BolA target, a bacterial cell division protein: MDAATVEALLQADLADCEFVVNGEGANYDITVVGDVFEGLRPVQRQQRVYAALSDTIASGDIHAVNIRTYTRAQWQQQSQG
Starting antibody, VH then VL: VH: EVQLVESGGGLVQPGGSLRLSCAASEFTISNYKMSWVRQAPGKGLEWVSVILTSGLTYYADSVKGRFTISRDNSKNTLYLQMNSLRAEDTGVYYCARNNIFYLDYWGQGTLVTVSS VL: DIQMTQSPSSLSASVGDRVTITCQASQDKGLLVNWYQQKPGKAPKLLIFDTSPLQTGVPSRFSASGSGTDFTFTISSLQPEDIATYYCHQNDSKSSTFGQGTRLEIK

In silico complex, binder last:
Amino acid sequence: MDAATVEALLQADLADCEFVVNGEGANYDITVVGDVFEGLRPVQRQQRVYAALSDTIASGDIHAVNIRTYTRAQWQQQSQG
Amino acid sequence: EVQLVESGGGLVQPGGSLRLSCAASEFTISNYKMSWVRQAPGKGLEWVSVILTSGLTYYADSVKGRFTISRDNSKNTLYLQMNSLRAEDTGVYYCARNNIFYLDYWGQGTLVTVSS
Amino acid sequence: DIQMTQSPSSLSASVGDRVTITCQASQDKGLLVNWYQQKPGKAPKLLIFDTSPLQTGVPSRFSASGSGTDFTFTISSLQPEDIATYYCHQNDSKSSTFGQGTRLEIK
């Protein structure tokens, strides 16, 4: 699995989000920014992102992912340098 | 400080090709989305292409099929291969570091002139 | 695709004046809108990102706000060094759109 394929899967399921995907093989670091996360608790945010990758995790093509999620407001706040 | 330095612009006839380079310093190019933006003489800014951290690429409709964005991570360098050039491709080409929603650092630009 | 319509296309003002530039998006997609300054013969420079935060080193006389489809950029007290063209901009993974620009001159 490569990062381009991982991001394509994320884009297909989370159409109104922006992504930073790094990694190769079976291990990836994923940042997702989108307002789909408004009102979701941290576990729910993780589950929402995992849903986009569920088939590849089940097949074993992806073993480990680190996921960070932001609403656009949260991203705006942390972008102030 | 972050720097982006474009090169490879020049005069070319319609139908010709050019390859632009953008050398990055003080950051790792593969950790950011990278974009090309152009500006025709006396005109505004026009987005051309982006390469995402994952390696996915996207293009403006006006250049799709003719231009190819790529990068060489070992050289920390972004490229734009421009084929089948047209007069309307004339302009200054900037590379820019893309921080998801905005372009925070820009190069100085390189001039491409497509003329007979 | 989202279009960004910027207004006015040119504007002339005196030192000390309050200057306002507007930008209208063709769709309400929860956009974050950025503002760039381009001085004659130079590359664009980011002033404001994600609708309102100022980039490091940008003077406090610059500000911006907006939501939905309507975005504004303001210079509270125009200075001679503010002669430039200003662009609004939205950006996503698949495309990017700039306004057509506003050329600002000092009387």

The target was BolA, and the binder was an antibody Fv, whose heavy and light variable domains are called VH and VL here. Residues were numbered straight along each chain, not by an antibody scheme. Every structure and every binding effect below was calculated; nothing was measured, so whether any of these antibodies really binds is unknown.

The site joined two kinds of surface. One was a strand carrying Glu18, Phe19, Val20, Val21 and Asn22, with Val33 close by. The other was helical: Ala3, Ala4, Glu7, Ala8 and Gln11 on one side, and Arg72, Trp75, Gln76, Ser79 and Gln80 on the other. It therefore offered greasy patches bordered by charge.

In the starting model, VH did most of the greasy work. Ile100 and Phe101, in the third VH loop, lay against Glu18, Trp75 and neighboring residues. Lys33 formed a salt bridge with target Glu18, and the second VH loop, residues 53 to 58, ran along the Ala4, Glu7 and Gln11 helix. VL covered the other helix through Gly30, Phe49, Asp50, Ser52 and Pro53, while its Ser93 hydrogen-bonded to Glu18. VL Asp92 sat close to that same glutamate, like charge facing like.

Each variant below was built on the best design so far, called the reference.

## Variant 1: VH Ser30 to Pro

The entry for VH Ser30 to Pro, in the first VH loop, read: predicted effect, neutral for binding. The reference stayed as it was. Ser30 had only grazed Asn22 of the target, and Pro30 did the same. A likely reason is that a residue with so little contact had little to lose or gain.

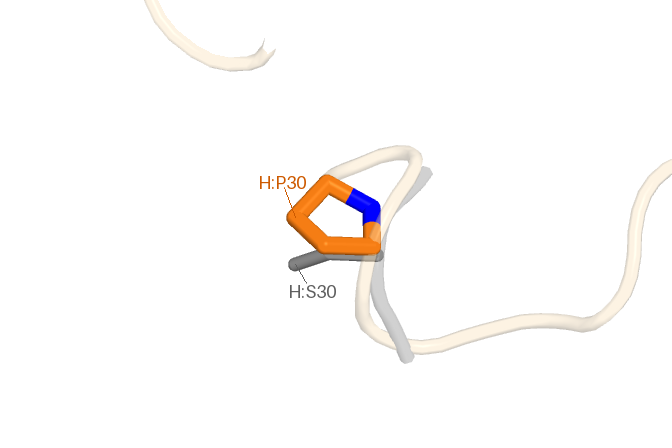
Close-up of VH Ser30 to Pro, with the old side chain in gray and the new one in orange; target residues would be blue, but none lies close enough to be drawn. Only one of the repeated predictions is pictured each time, with dashes for its possible hydrogen bonds; the text counts only contacts that most of the models share.

## Variant 2: VH Ile100 to Thr

The takeaway for VH Ile100 to Thr, in the third VH loop: binding was predicted to deteriorate severely. The substitution was dropped. Ile100 had been packed against Glu18, Val20 and Trp75 of the target. With Thr100 the model no longer settled on a trustworthy placement, so its new contacts cannot be read. Threonine is smaller and more polar than isoleucine, which probably suited this greasy patch poorly.

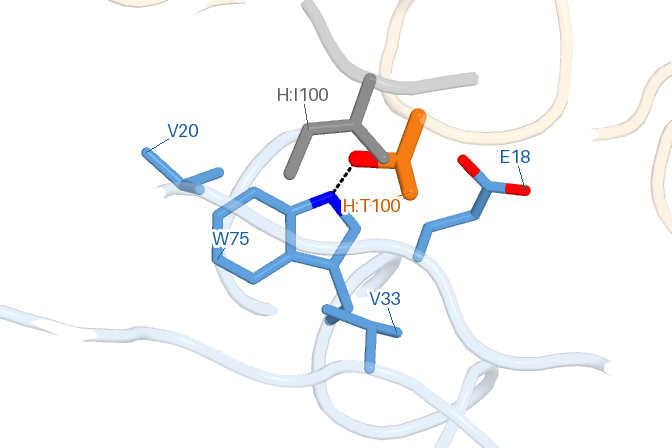
Close-up of VH Ile100 to Thr beside target residues Glu18, Val20, Val33 and Trp75.

## Variant 3: VH Thr53 to Val, VH Leu56 to Ile, VL Gly30 to Asn

Two substitutions fell in the second VH loop and one in the first VL loop. Predicted affinity for the combined variant went up, and it became the new reference.

Thr53 had touched Val20, its side chain hydrogen-bonding to the backbone of Val21. Val53 instead lay against Glu7 and bonded to it through its own backbone. Residue 56 moved from Ala4 and Glu7 to Gln11. On VL, Gly30 had offered only a backbone hydrogen bond to Arg72, whereas Asn30 hydrogen-bonded to Asp35 and packed against both Asp35 and Arg72. Asparagine's polar side chain plausibly suited that charged pair, but the three changes came together and none can be credited alone.

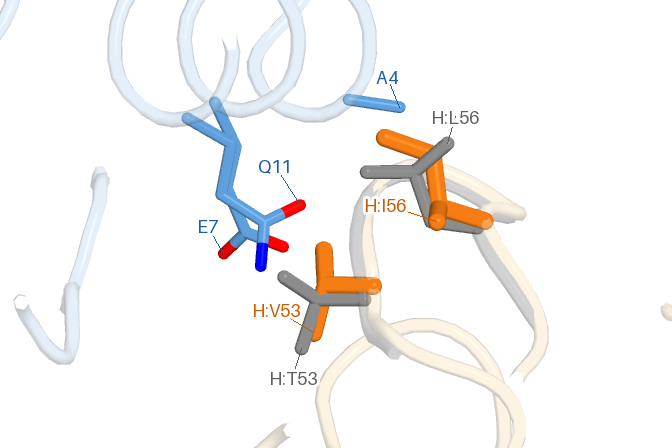
Close-up of VH Thr53 to Val and VH Leu56 to Ile near target residues Ala4, Glu7 and Gln11, with the old binder laid onto the new pose.

## Variant 4: VL Thr51 to Ile, VL Asp92 to Ser

These substitutions sat in the second and third VL loops. All told, the variant was predicted to bind the target more strongly, and it replaced the reference.

Thr51 had only brushed Gln76, and Ile51 packed against it. Asp92 had been in a mixed position, paired with Arg72 but crowded against the like-charged Glu18. Ser92 made only light contact with both. Relief from the repulsion at Glu18 may have outweighed the lost salt bridge, though the share owed to Ile51 is unknown.

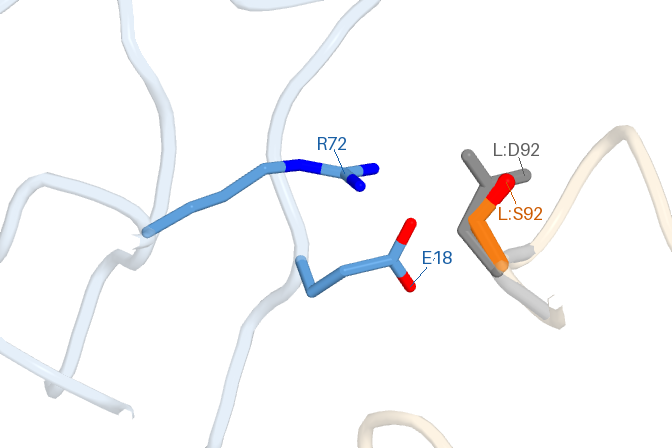
Close-up of VL Asp92 to Ser beside target residues Glu18 and Arg72.

## Variant 5: VH Leu52 to Pro, VH Val53 to Met, VL Leu31 to Phe

Annotation for the binder: these three substitutions, two in the second VH loop and one in the first VL loop, were predicted to make it bind the target no differently. The reference was kept.

Met53 left Glu7 and lay on Val20. Pro52 still grazed Glu7, and Phe31 lost the faint touch that Leu31 had made on Arg72. Nearby, VH Ser54 regained Ala3 and Ala4 but gave up Ala8, and Ile56 came off Gln11. These gains and losses may have offset one another.

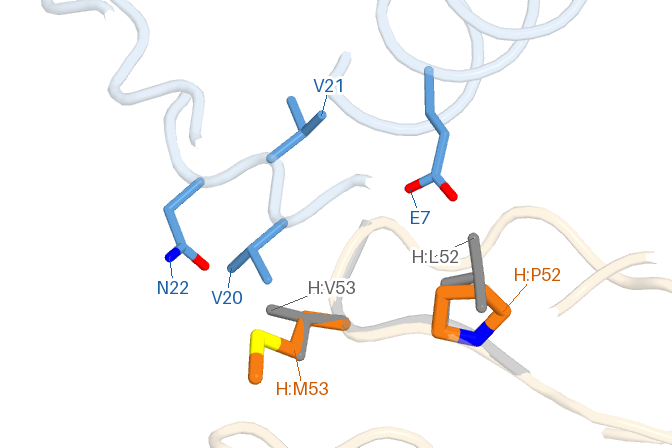
Close-up of VH Val53 to Met and VH Leu52 to Pro near target residues Glu7, Val20, Val21 and Asn22, with the old binder laid onto the new pose.

## Variant 6: VL Lys29 to Asp, VL Asp50 to His, VL Ser93 to Asn

The entry for this trio, one substitution in each VL loop, read: predicted effect, unfavorable for binding. None was carried forward.

Asp50 had bonded to Gln76 through its backbone and had also hydrogen-bonded to and packed on Ser79. His50 kept both bonds but lost the packing. Asn93 kept the bonds of Ser93 to Glu18 and added some packing, while Asp29 only skimmed Arg72. The contacts changed too little to explain the decline, and the three effects cannot be separated.

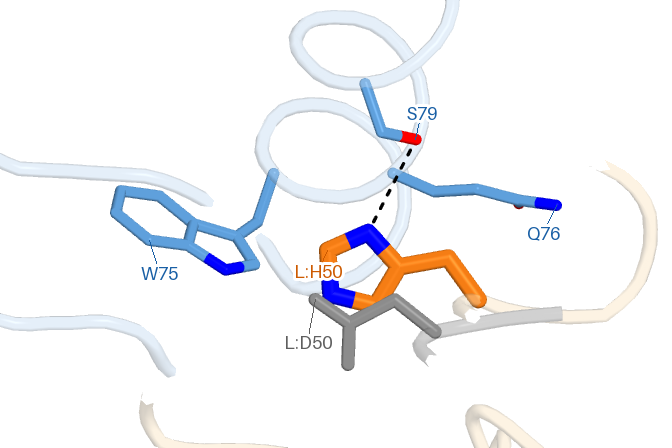
Close-up of VL Asp50 to His beside target residues Trp75, Gln76 and Ser79.

## Variant 7: VH Ile100 to Leu, VL Leu31 to Asn, VL Leu32 to Arg

The takeaway for this set, one substitution in the third VH loop and two in the first VL loop: binding was predicted to deteriorate. The reference did not change.

Leu100 kept Glu18, Val20 and Trp75 and even reached Val33. Asn31 had no steady partner on the target. Leu32 had rested on Gln76, but Arg32 formed a salt bridge with Asp35 while crowding Arg72. That clash of positive charges is a plausible cost. The whole pose also shifted, so the blame cannot be assigned.

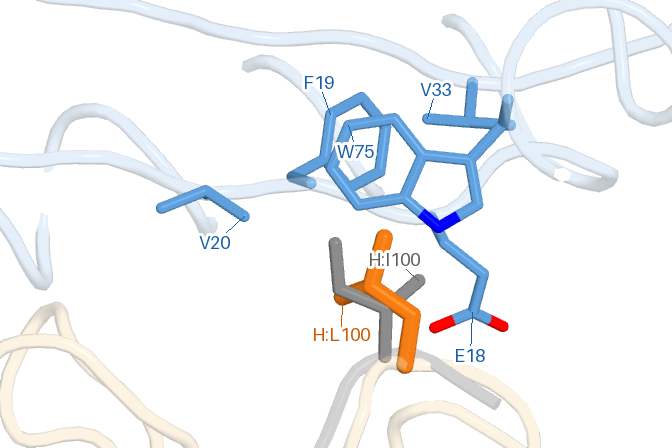
Close-up of VH Ile100 to Leu beside target residues Glu18, Phe19, Val20, Val33 and Trp75.

## Variant 8: VL Ser92 to Thr

Predicted affinity for the VL Ser92 to Thr variant, in the third VL loop, stayed about the same, so Ser92 was retained. Both residues made only light contact with Glu18 and Arg72 of the target. Threonine is likewise small, uncharged and polar, which probably explains why so little changed.

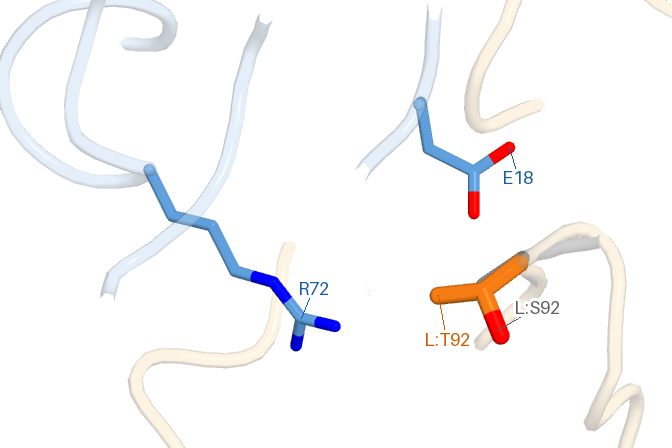
Close-up of VL Ser92 to Thr beside target residues Glu18 and Arg72.

## Variant 9: VH Ile56 to Leu, VL Gln55 to His, VL Ser92 to Asp

The first substitution was in the second VH loop, the others in the second and third VL loops. All told, the variant was predicted to bind the target far more weakly, and it was set aside.

Leu56 went back to Ala4 and Glu7, leaving Gln11. Residue 55 had no steady target contact before or after. Asp92 again sat near Glu18, this time without a salt bridge to Arg72. Repulsion between the two acids is the likeliest contributor, although Leu56 may have played a part.

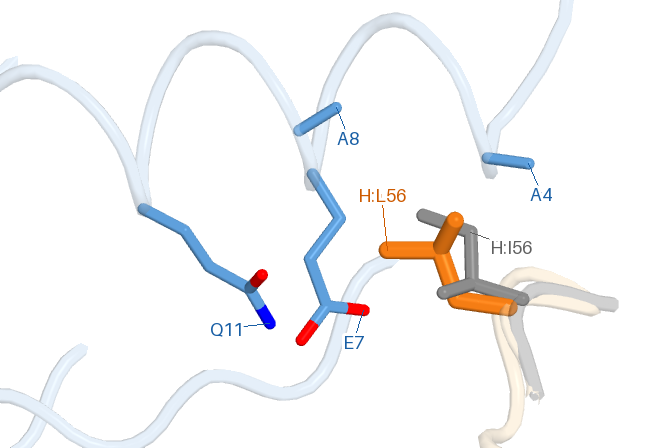
Close-up of VH Ile56 to Leu near target residues Ala4, Glu7, Ala8 and Gln11, with the old binder laid onto the new pose.

## Variant 10: VL Leu32 to Ile, VL Lys94 to His

Annotation for the binder: these substitutions, in the first and third VL loops, were predicted to make it bind the target worse. Neither was adopted.

Leu32 had packed against Gln76. Ile32 lost that contact and only skimmed Glu18 and Arg72. Residue 94 was peripheral throughout, brushing Gln11 in both forms. The lost packing on Gln76 may have mattered, but the pose shifted and the pair was never split.

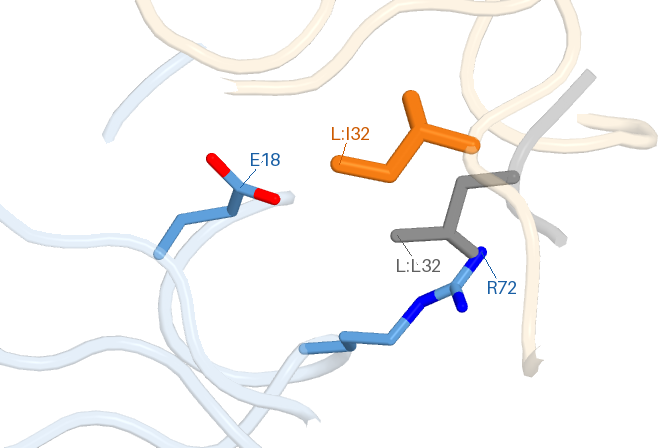
Close-up of VL Leu32 to Ile near target residues Glu18 and Arg72, with the old binder laid onto the new pose.

## Variant 11: VH Lys33 to His, VH Phe101 to His, VL Asn30 to Gln

The entry for this trio, from the first and third VH loops and the first VL loop, read: predicted effect, strongly unfavorable for binding. The reference stood.

Lys33 lost its salt bridge with Glu18; His33 instead hydrogen-bonded to the backbone of Phe19 and touched Val20. Phe101 had packed against Glu18, Val33, Arg72 and Trp75, and His101 made only light contact with all four. Gln30 gave up the side-chain contacts of Asn30, keeping a backbone bond to Arg72. Histidine is smaller and more polar than phenylalanine, a plausible reason for the thinner packing, but the pose moved and all three changes may have contributed.

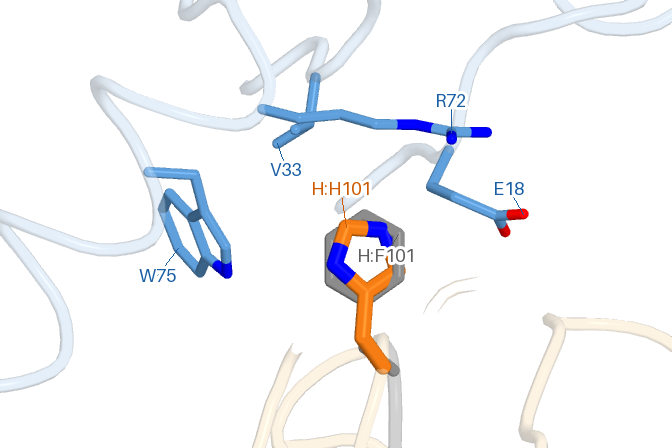
Close-up of VH Phe101 to His beside target residues Glu18, Val33, Arg72 and Trp75.

## Variant 12: VH Val53 to Glu

The takeaway for VH Val53 to Glu, in the second VH loop: binding was predicted to improve. The variant became the reference, and because this substitution was made alone, the gain belongs to it.

Val53 had lain against Glu7, with a backbone bond to it. Glu53 moved onto Val20. Around it, VH Ser54 now touched Ala3 and hydrogen-bonded to Glu7, while VH Lys33 exchanged its salt bridge with Glu18 for a side-chain bond to the backbone of Phe19. An acid resting on a valine is not an obvious improvement, and the contacts do not fully explain the result.

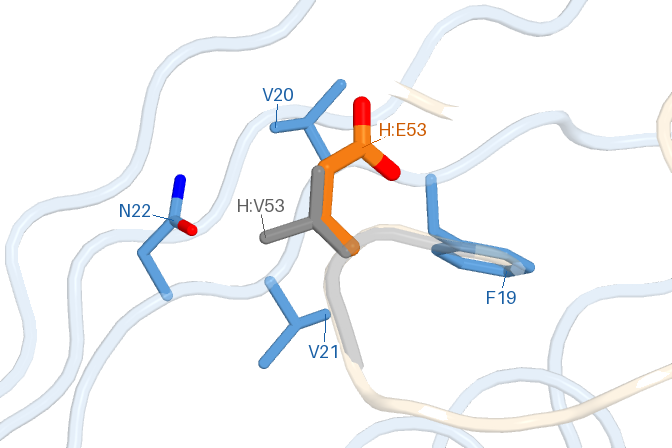
Close-up of VH Val53 to Glu near target residues Phe19, Val20, Val21 and Asn22, with the old binder laid onto the new pose.

## Variant 13: VH Ile56 to Leu, VL Asn30 to Gly, VL Ser96 to Trp

These substitutions lay in the second VH loop and the first and third VL loops. Predicted affinity for the variant went down sharply, and the reference was left alone.

Ile56 had packed on Ala4 and Glu7, and Leu56 kept only Glu7. Asn30 had bonded to Asp35 and, through its backbone, to Arg72; Gly30 barely reached either. Trp96, like Ser96, found no steady target contact. Glycine has no side chain to bond with Asp35, a likely part of the loss, though not a proven one.

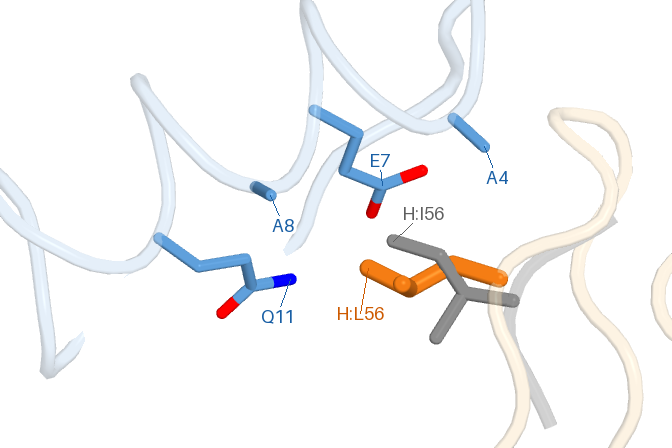
Close-up of VH Ile56 to Leu beside target residues Ala4, Glu7, Ala8 and Gln11.

## Variant 14: VH Ser54 to Arg

All told, the VH Ser54 to Arg variant, in the second VH loop, was predicted to bind the target more weakly. Ser54 was kept.

Ser54 had touched Ala3 and Glu7, hydrogen-bonded to Glu7, and paired backbone to backbone with Ala4. Arg54 packed on Ala3 and Ala4 and gained bonds to Asn22 and the backbone of Val21, but lost its contacts with Glu7. Meanwhile VH Glu53 left Val20 and came close to the like-charged Glu7. The bulk of arginine probably disturbed a spot that had held a small residue.

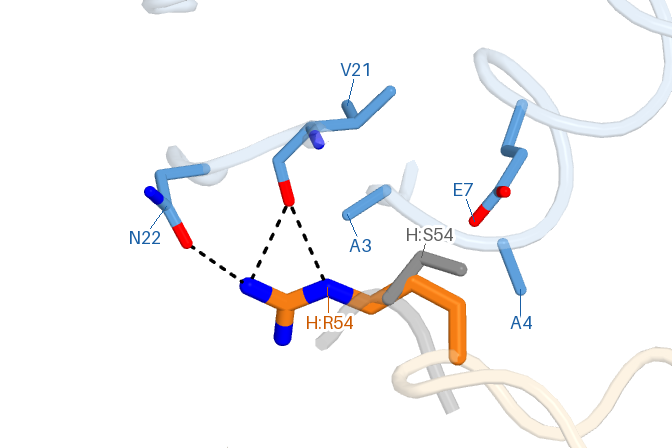
Close-up of VH Ser54 to Arg beside target residues Ala3, Ala4, Glu7, Val21 and Asn22.

## Variant 15: VH Ser54 to Tyr, VL Ser52 to Asp, VL Pro53 to Glu

Annotation for the binder: these substitutions, one in the second VH loop and two in the second VL loop, were predicted to make it bind the target far worse. All were rejected.

Tyr54 lay on Ala3, Ala4 and Val21 but, like Arg54, lost Glu7, and VH Glu53 again ended up near that acid. VH Ile100 also came away from Val20. The VL contacts hardly changed: residue 52 still skimmed Gln76 and Gln80, and residue 53 still packed on Gln80. Size at position 54 is again a plausible cause, though the two added VL acids cannot be cleared.

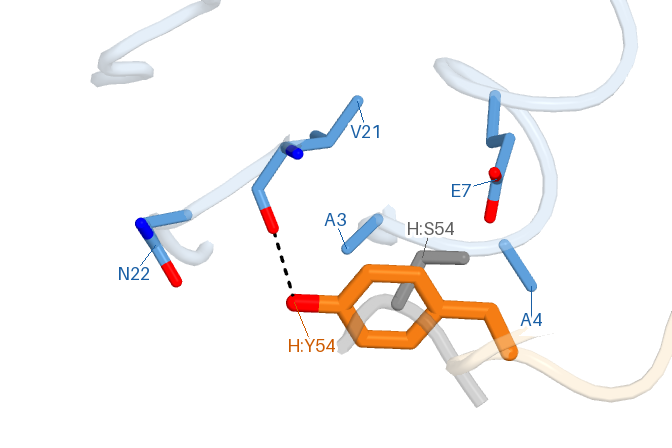
Close-up of VH Ser54 to Tyr beside target residues Ala3, Ala4, Glu7, Val21 and Asn22.

## The best design

The strongest prediction belonged to the variant with VH Val53 to Glu. Relative to the starting antibody it carried VH Thr53 to Glu, VH Leu56 to Ile, VL Gly30 to Asn, VL Thr51 to Ile and VL Asp92 to Ser, and its computed advantage over that start was large.

Best design, VH then VL: VH: EVQLVESGGGLVQPGGSLRLSCAASEFTISNYKMSWVRQAPGKGLEWVSVILESGITYYADSVKGRFTISRDNSKNTLYLQMNSLRAEDTGVYYCARNNIFYLDYWGQGTLVTVSS VL: DIQMTQSPSSLSASVGDRVTITCQASQDKNLLVNWYQQKPGKAPKLLIFDISPLQTGVPSRFSASGSGTDFTFTISSLQPEDIATYYCHQNSSKSSTFGQGTRLEIK

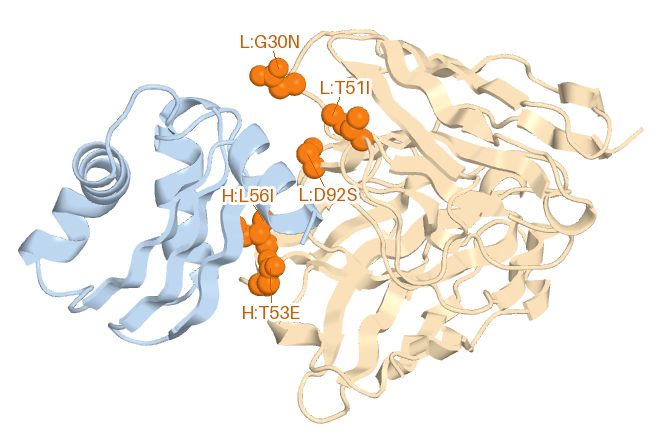
The whole final complex, with the target in pale blue, the binder in pale orange and the side chains that differ from the start as orange spheres.

## What this target wants from a binder

The predictions favored a greasy VH center. Position 100 called for isoleucine facing Val20 and Trp75: threonine alone was very costly, and leucine appeared only in a weaker combination. Position 101 probably needs a large aromatic such as phenylalanine, since histidine thinned its packing, though in a mixed variant.

Beside the Ala3, Ala4 and Glu7 helix, the predictions favored a small residue at VH 54. Arginine alone weakened binding, and tyrosine was part of a much weaker set. VH 53 was more tolerant, with glutamate the best supported choice. At VH 56, isoleucine looked safer than leucine, but that substitution was never tested alone.

On VL, asparagine at position 30 suited Asp35 and Arg72 better than glycine or glutamine appeared to, and leucine at 32 seemed preferable to arginine or isoleucine; both readings come from combinations. Position 92, near Glu18, favored a small uncharged residue. Serine and threonine were predicted to be equivalent there, while aspartate featured in a much weaker variant. VL Ser93 kept its bonds to Glu18 in the best design and is worth preserving.

The main things to avoid, then, are polar replacements in the VH center, bulk at VH 54, and an acid at VL 92 facing Glu18.